Engineer: The target is a cyclin-dependent kinase regulatory subunit from Pezizomycotina fungi, and the binder is a nanobody.

Target: MEKTSARQRRPRLLTDKERDRLEEFVDLIHYSDRYSDKQYEYRHVMLPKQMLKQIPKDYFDTETGTLKILHEEEWRGLGITQSLGWQHYEIHAPEPHILLFKRPKNFQTNAQ

Starting binder: EVQLLESGGGEVQPGGSLRLSCAASGFTVSDAFMSWYRQAPGKQREWVSIILPGGSTGYAESVKGRFTISRDNAKNTLYLQMSSLRAEDTAVYYCARMPFTSNPDRGSGHTYWGQGTLVTVKP

Predicted starting complex, target first:
């Protein structure tokens, strides 16, 4: 099964009401340290499990029950705060509360 | 106390396979974010693979499709199955328990490391 939908779908932005319902969880989001290979830096982010009940259902893949690969605007809208250049990528297994991110190792975080 | 002991390294021909083991004590492997790293002579240690508490896995691009991380929770042991080995896979391989932090761009906490096991892919 191929999971390339994020690159081929437009971002679905949160409404103000949806964002307000998620606000209480922002301080409970946990971020791993960064890890890297020769080409990329990586990080994983853990959402509180109760937060998942407030994420719009169309952010989830109905076959797996896990989050779709999200555009930057989408995962930032959930309250994930990290520097520029991170890309959400597909995970393998039903852990819908954990997102994996990667970015090129030479990315300039201050370019913006 | 947290201890990690790697084993299973050795010499192998290009295209060959090895399985690395990491016996863990002092914590439950299935409750932790567990990783494999490697370090070639004169190079920085680099991440290879991760397994999350729920069983999700991630891989560095250079090893994706060739390496498989797994664990045996009854034995409290982490594994790395390596196949289609190449000369550039030659390194000391380390098992690690990853720290957790709430600070998105500041690393904190302690990564616990094993002593490493050497993998040599002969030319």
């Amino acid at each position: 099964m191929e999971k390339t939908s994020a690159r081929q779908r437009r971002p679905r932005l949160l409404t103000d009401k949806e964002r307000d319902r998620l606000e209480e969880f922002v301080d409970l989001i946990h971020y791993s340290d960064r890890y890297s290979d020769k080409q990329y830096e990586y990080r994983h982010v853990m959402l509180p499990k109760q937060m998942l009940k407030q994420i719009p259902k169309d952010y989830f893949d109905t076959e797996t029950g896990t989050l779709k690969i999200l555009h930057e605007e989408e995962w930032r809208g959930l309250g994930i705060t990290q520097s520029l250049g991170w890309q959400h990528y597909e995970i393998h297994a039903p852990e819908p509360h954990i997102l994996l991110f990667k970015r090129p190792k030479n990315f300039q975080t201050n370019a913006q | 106390e947290v201890q990690l002991l790697e084993s299973g390294g050795g010499e192998v021909q290009p295209g060959g396979s090895l399985r690395l083991s990491c016996a863990a004590s002092g914590f439950t492997v299935s409750d932790a974010f567990m990783s494999w790293y490697r370090q070639a002579p004169g190079k920085q240690r680099e991440w290879v693979s991760i397994i999350l508490p729920g069983g999700s896995t991630g891989y560095a691009e250079s090893v994706k499709g060739r390496f498989t991380i797994s664990r045996d929770n009854a034995k409290n042991t982490l594994y790395l199955q390596m196949s289609s080995l190449r000369a550039e896979d030659t390194a000391v391989y380390y098992c690690a328990r990853m720290p957790f932090t709430s600070n998105p761009d500041r690393g904190s906490g302690h990564t616990y490391w094993g002593q490493g096991t050497l993998v040599t892919v002969k030319p």

Where do they meet?

Analyst: Largely on the target's strands, around His30, His44, Met46 and Ile98, and on loops carrying Tyr35 and Glu95. Numbering is sequential along each chain. All structures and binding effects here are computed, not measured.

Engineer: Take Thr57Tyr, Phe100Val and Ser102Leu together. Binder Thr57 shares a backbone hydrogen bond with target His92, Phe100 touches target His30 and Met46, and Ser102 meets His30. Does binding drop?

Analyst: No, predicted binding climbs, and all three carry forward. Tyr57 loses the bond and Val100 keeps His30, while Leu102 adds target Leu28. That hydrophobic contact may help, but no change is isolated here.

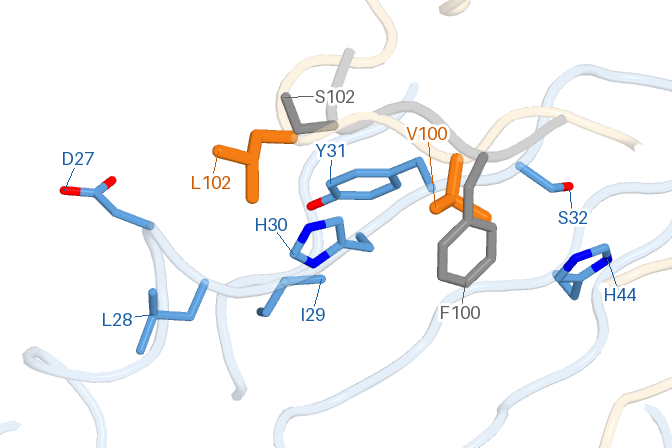
Phe100Val and Ser102Leu near target Leu28 and His30, with old side chains gray, new ones orange and target residues blue. Throughout, dashed lines are the polar contacts of just the one model drawn; the discussion ignores those that don't recur across predictions.

Engineer: Binder Phe33, in CDR1, rests against target His44, Met46 and Ile98. Does Phe33Tyr make the binder stickier?

Analyst: No, it is predicted to be far less sticky, with no reliable placement. In this design, the added hydroxyl may be hard to accommodate.

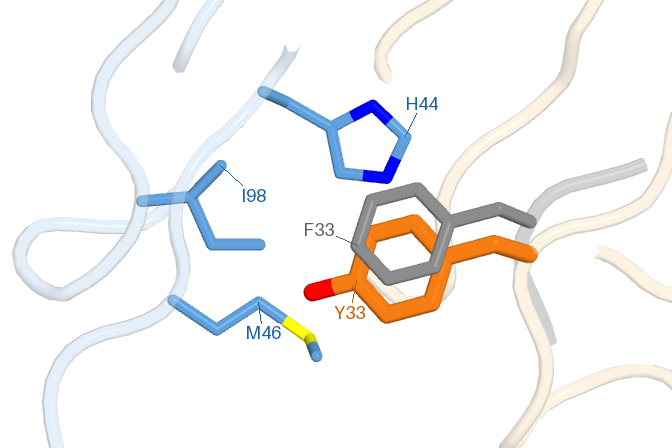
Phe33Tyr beside target His44, Met46 and Ile98.

Engineer: Binder Ser108, in CDR3, hydrogen-bonds to target Asp33. Would skipping Ser108Asn mean missing a better binder?

Analyst: No, predicted binding is about the same, so serine stays. Asn108 makes no lasting contact, but binder Ser56 gains bonds to target His92 and Glu95, perhaps compensating.

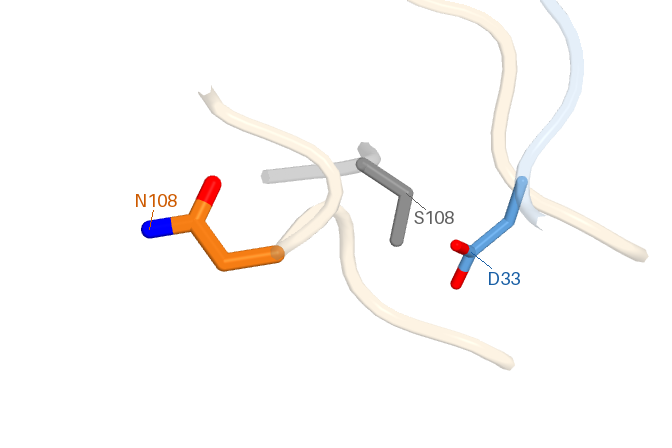
Ser108Asn beside target Asp33.

Engineer: Binder Ile50, in CDR2, leans on target Tyr35. Is Ile50Ser predicted to bind more strongly?

Analyst: No, it appears weaker, and its placement is uncertain. Small, polar serine probably cannot cover the aromatic ring as isoleucine does.

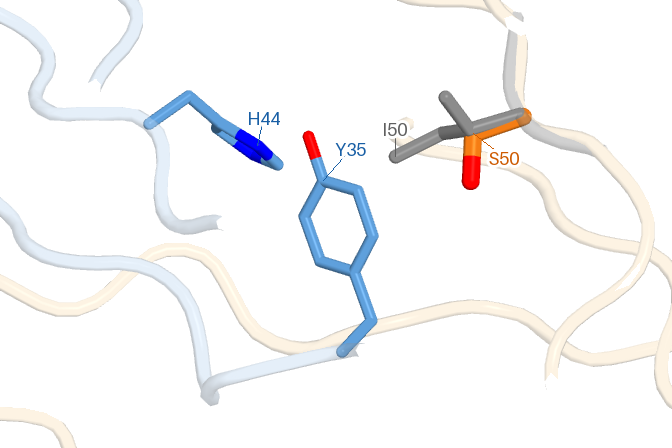
Ile50Ser laid onto the earlier pose, near target Tyr35 and His44.

Engineer: Return to binder Phe33, against target His44, Met46 and Ile98. Is Phe33Leu affinity-enhancing, affinity-reducing or neutral?

Analyst: Affinity-reducing, by prediction. No dependable pose emerges, but leucine is also hydrophobic, so the ring's size or flatness may matter.

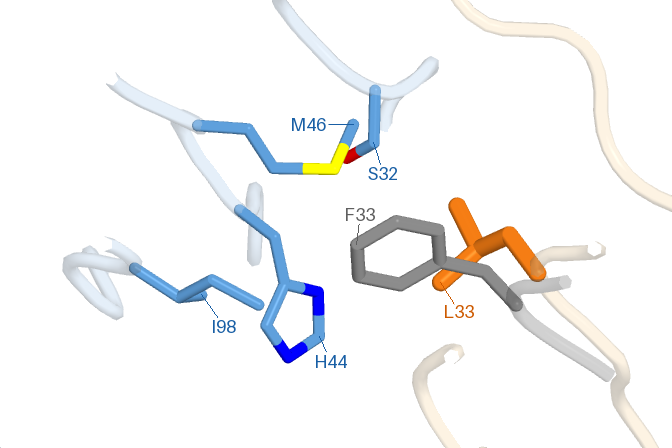
Phe33Leu near target His44, Met46 and Ile98.

Engineer: Binder Gly58, in CDR2, has no consistent target contact. Does Gly58Ile disrupt association?

Analyst: No, predicted association is greatly promoted, making this the best design so far. Ile58 reaches target Ile91 and Leu100, and binder Ser56 gains hydrogen bonds to target Glu95. The branched side chain likely buries hydrophobic surface that glycine leaves uncovered.

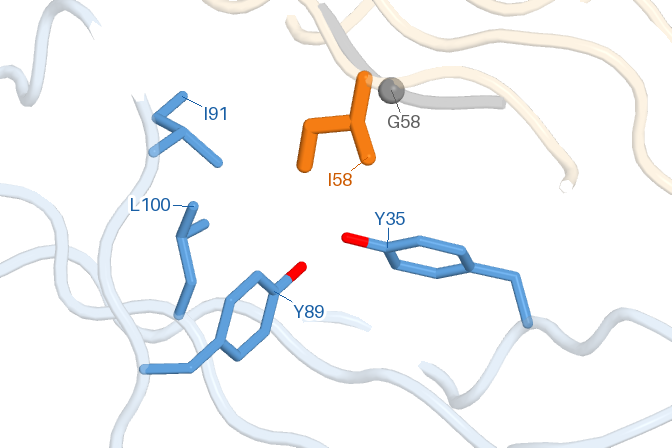
Gly58Ile among target Tyr35, Tyr89, Ile91 and Leu100.

Engineer: With Ile58 present, binder Phe33 still touches target His44, Met46 and Ile98. Judge Phe33Tyr here: does binding drop?

Analyst: Yes, predicted binding drops. Tyr33 keeps His44 and Met46 but loses Ile98, suggesting that its hydroxyl disturbs the fit at that nonpolar edge.

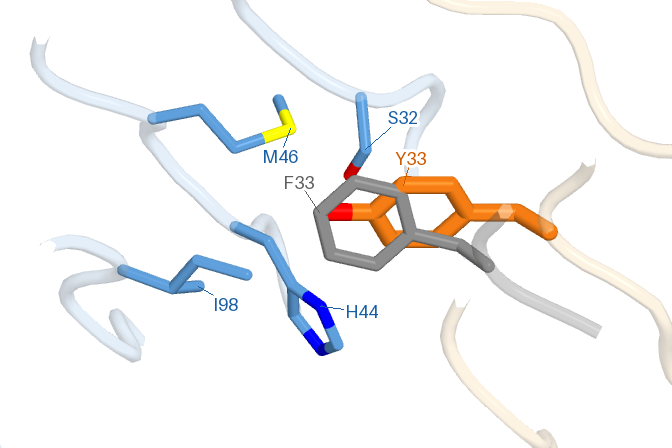
Phe33Tyr with target Ser32, His44, Met46 and Ile98.

Engineer: Binder Leu102, in CDR3, lies against target Leu28 and His30. Does Leu102Phe make the binder stickier?

Analyst: No, less sticky in the prediction. Phe102 keeps both partners and adds target Asp27, so lost contacts don't explain it. A bulky ring may sit poorly beside that acid.

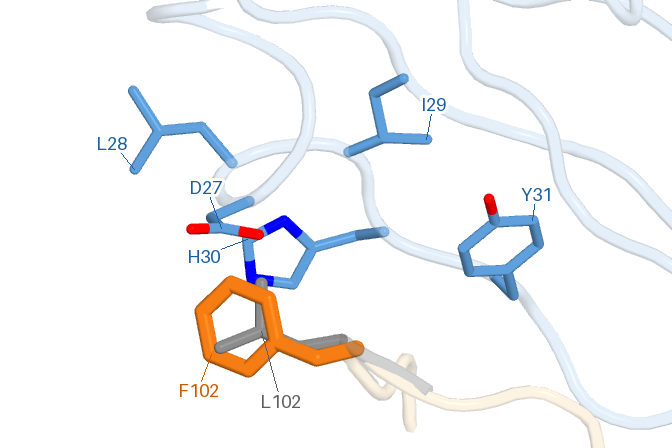
Leu102Phe near target Asp27, Leu28 and His30.

Engineer: Consider Tyr57Met, Pro99Leu and Pro104Tyr together. Binder Tyr57 grazes target Ile91, Pro99 skims target Tyr31, Ser32 and Asp33, and Pro104 rests on Tyr31. Would dropping this mutant cost me a better binder?

Analyst: No, it is expected to bind about the same, and none carries forward. Met57 and Leu99 remain marginal. Tyr104 adds target Thr81 and Gln82, and its backbone bonds to target Arg43. Either these contacts add little or the changes offset one another.

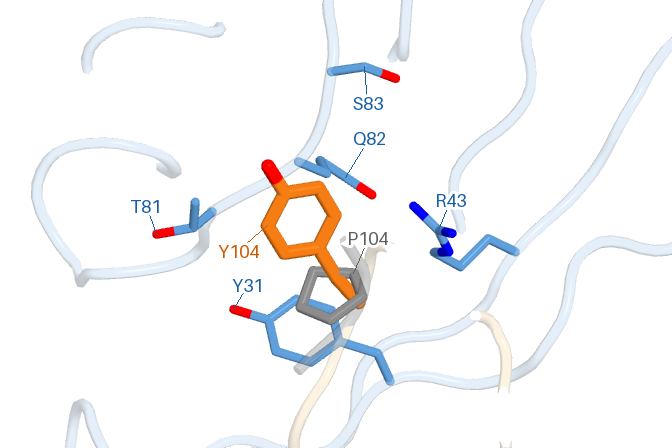
Pro104Tyr among target Tyr31, Arg43, Thr81 and Gln82.

Engineer: Binder Met98, in CDR3, presses on target Tyr35. Is Met98Phe predicted to bind more strongly?

Analyst: No, it appears far weaker. Phe98 still meets Tyr35, but binder Phe33 loses target Ile98. A rigid ring may crowd a space that flexible methionine fits.

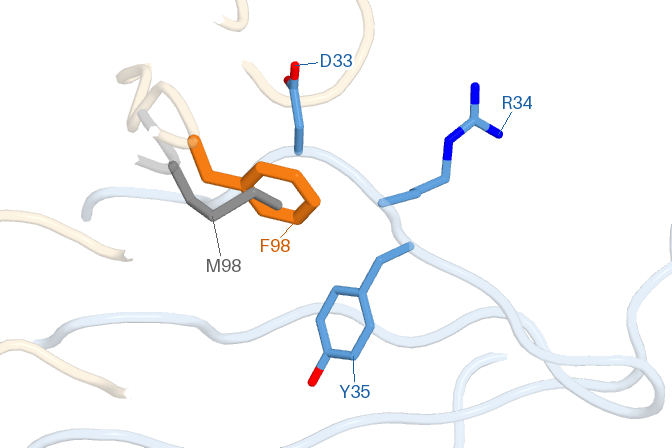
Met98Phe beside target Asp33, Arg34 and Tyr35.

Engineer: Binder Leu52, in CDR2, contacts target Glu95 and Ile98. How would you classify Leu52Val?

Analyst: As predicted to reduce affinity. Val52 touches target His44 and Ile98, while the backbones of binder Gly54 and Gly55 lose their bonds to Glu95. The shorter side chain may make the loop settle less favorably.

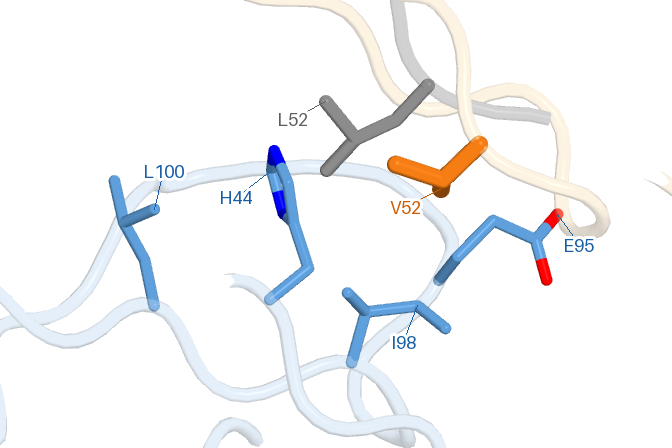
Leu52Val near target His44, Glu95 and Ile98.

Engineer: Now combine Phe33Tyr, Val100Phe and Leu102Lys. Binder Phe33 meets target His44, Met46 and Ile98; Val100 meets target His30, Tyr31 and Ser32; Leu102 meets target Leu28 and His30. Is association disrupted?

Analyst: Yes, severely, as modelled. Tyr33 retains only His44, Phe100 adds Met46, and Lys102 trades Leu28 for a hydrogen bond to the backbone of target Asp27. The two rings may compete near Met46, though this mutant cannot assign blame.

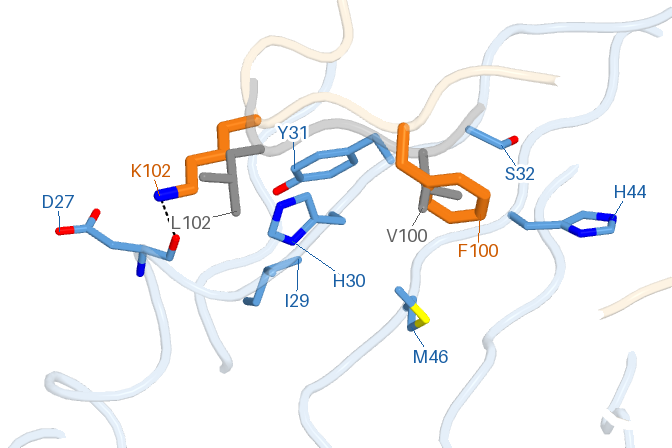
Val100Phe and Leu102Lys near target Asp27, His30 and Met46.

Engineer: Judge Val100Phe alone, replacing the binder valine against target His30, Tyr31 and Ser32. Does binding drop?

Analyst: Yes, predicted binding drops sharply, with no trustworthy pose. Restoring the starting residue is costly here, which suggests that compact valine fits better along this strand.

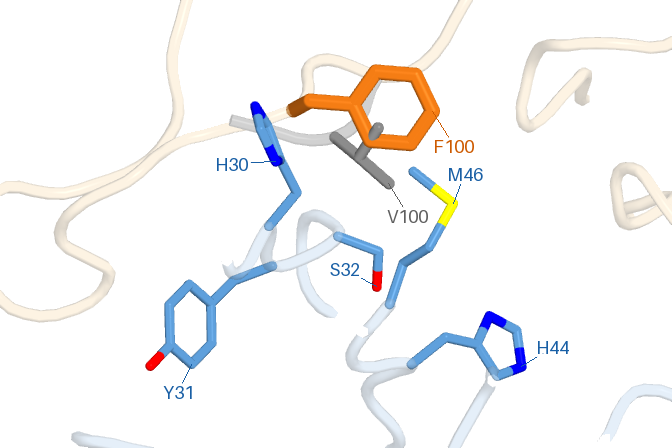
Val100Phe beside target His30, Tyr31, Ser32 and Met46.

Engineer: Binder Pro53, in CDR2, only brushes target Glu95 and Ile98. Does Pro53His make the binder stickier?

Analyst: No, it is modelled as less sticky. His53 grazes target Met46, while binder Gly55 and Ser56 lose bonds to target Glu95 and Ala93, respectively. Proline may matter by holding the loop's shape.

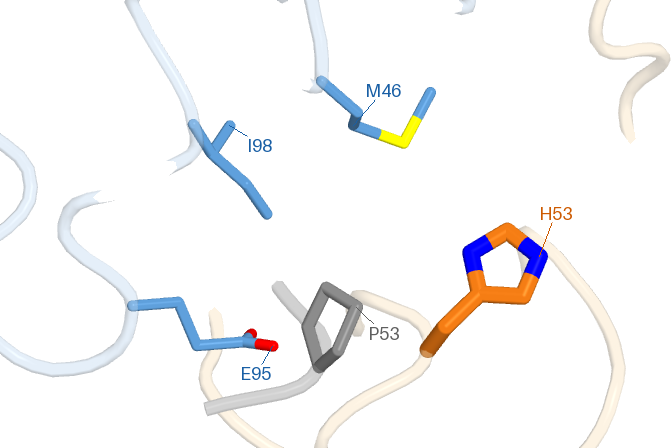
Pro53His near target Met46, Glu95 and Ile98.

Engineer: Binder Leu52 still lies against target Glu95 and Ile98. Would skipping Leu52Lys mean missing a better binder?

Analyst: Yes, keep it; predicted binding improves, and it becomes the best design so far. The pose shifts and Lys52 hydrogen-bonds to target Tyr89, while binder Phe33 exchanges target Met46 for Leu100. No salt bridge to Glu95 appears, so lysine's reach may matter more than its charge.

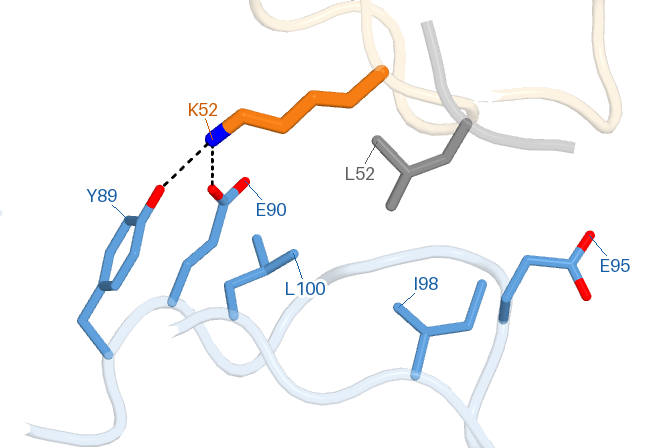
Leu52Lys among target Tyr89, Glu95, Ile98 and Leu100.

Engineer: Lys52Phe replaces that binder lysine, bonded to target Tyr89. Is it predicted to bind more strongly?

Analyst: Yes, it appears stronger and carries forward. The pose moves again, setting Phe52 against target His44, His92 and Ile98. Binder Phe33 regains target Met46 but releases Ile98 and Leu100, and binder Gln44 bonds to target Lys105. The broad ring probably suits the histidines and isoleucine around it.

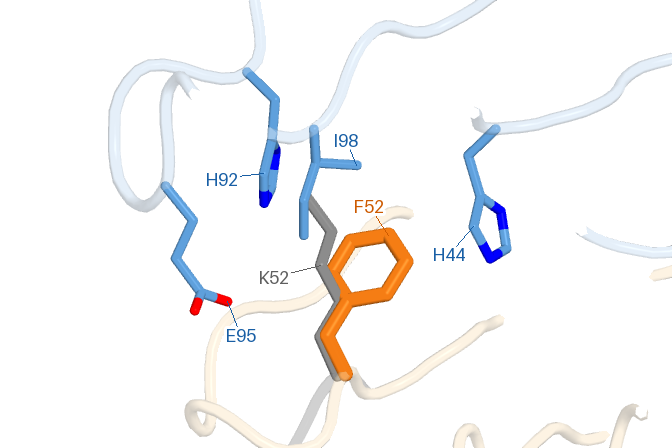
Lys52Phe near target His44, His92 and Ile98, with the old binder laid onto the new pose.

Engineer: Binder Phe33 now touches target His44 and Met46. Classify Phe33Tyr in this setting.

Analyst: Predicted neutral, so phenylalanine stays. Tyr33 keeps both contacts. With binder Phe52 covering target Ile98, the hydroxyl may be easier to accommodate.

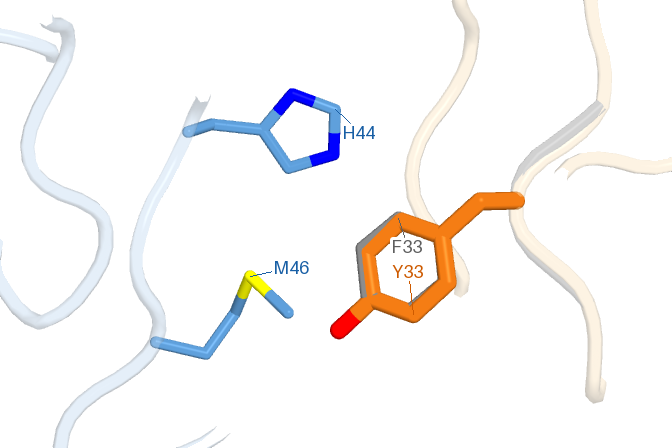
Phe33Tyr beside target His44 and Met46.

Engineer: Which design comes out best overall?

Analyst: The one carrying Leu52Phe, Thr57Tyr, Gly58Ile, Phe100Val and Ser102Leu. It is predicted to bind far better than the start, with a confidently modelled interface.

Final binder: EVQLLESGGGEVQPGGSLRLSCAASGFTVSDAFMSWYRQAPGKQREWVSIIFPGGSYIYAESVKGRFTISRDNAKNTLYLQMSSLRAEDTAVYYCARMPVTLNPDRGSGHTYWGQGTLVTVKP

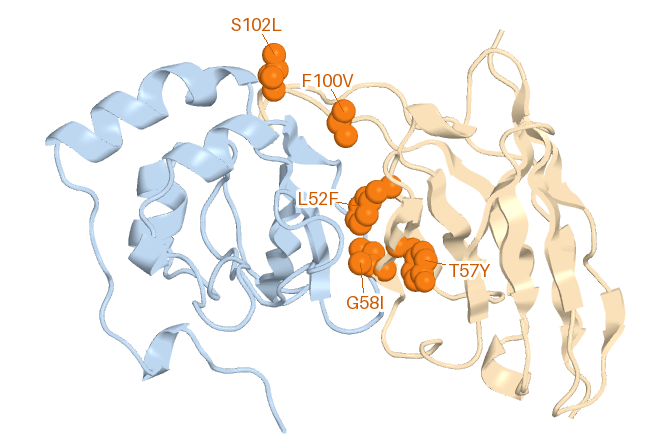
The final complex, with the target pale blue, the binder pale orange and side chains that differ from the start as orange spheres.

Engineer: What does this target want from a binder?

Analyst: The predictions favor hydrophobic side chains sized to each patch. Binder position 58 does well with isoleucine, which ends up against target Tyr35 and Leu100. Position 52 rewards reach, most of all phenylalanine against target His44, His92 and Ile98. Position 33 favors an aromatic ring over target His44 and Met46, with tyrosine matching phenylalanine only in the design carrying Phe52.

In CDR3, they favor flexible Met98 on target Tyr35, compact Val100 by target Tyr31 and Met46, and Leu102 on target Leu28 and His30. Binder Tyr37, Trp47 and Ile50 also surround Tyr35. Backbone hydrogen bonds join binder Trp47, Pro99 and Thr101 to target Ser36, Asp33 and Tyr31, respectively, and binder Glu46 forms a salt bridge with target Lys38.

On the binder, the predictions argue against phenylalanine at 98, 100 or 102, leucine at 33, serine at 50, valine at 52 and histidine at 53. Added bulk appears to help at 52 and 58, but extra contacts elsewhere do not ensure better predicted binding.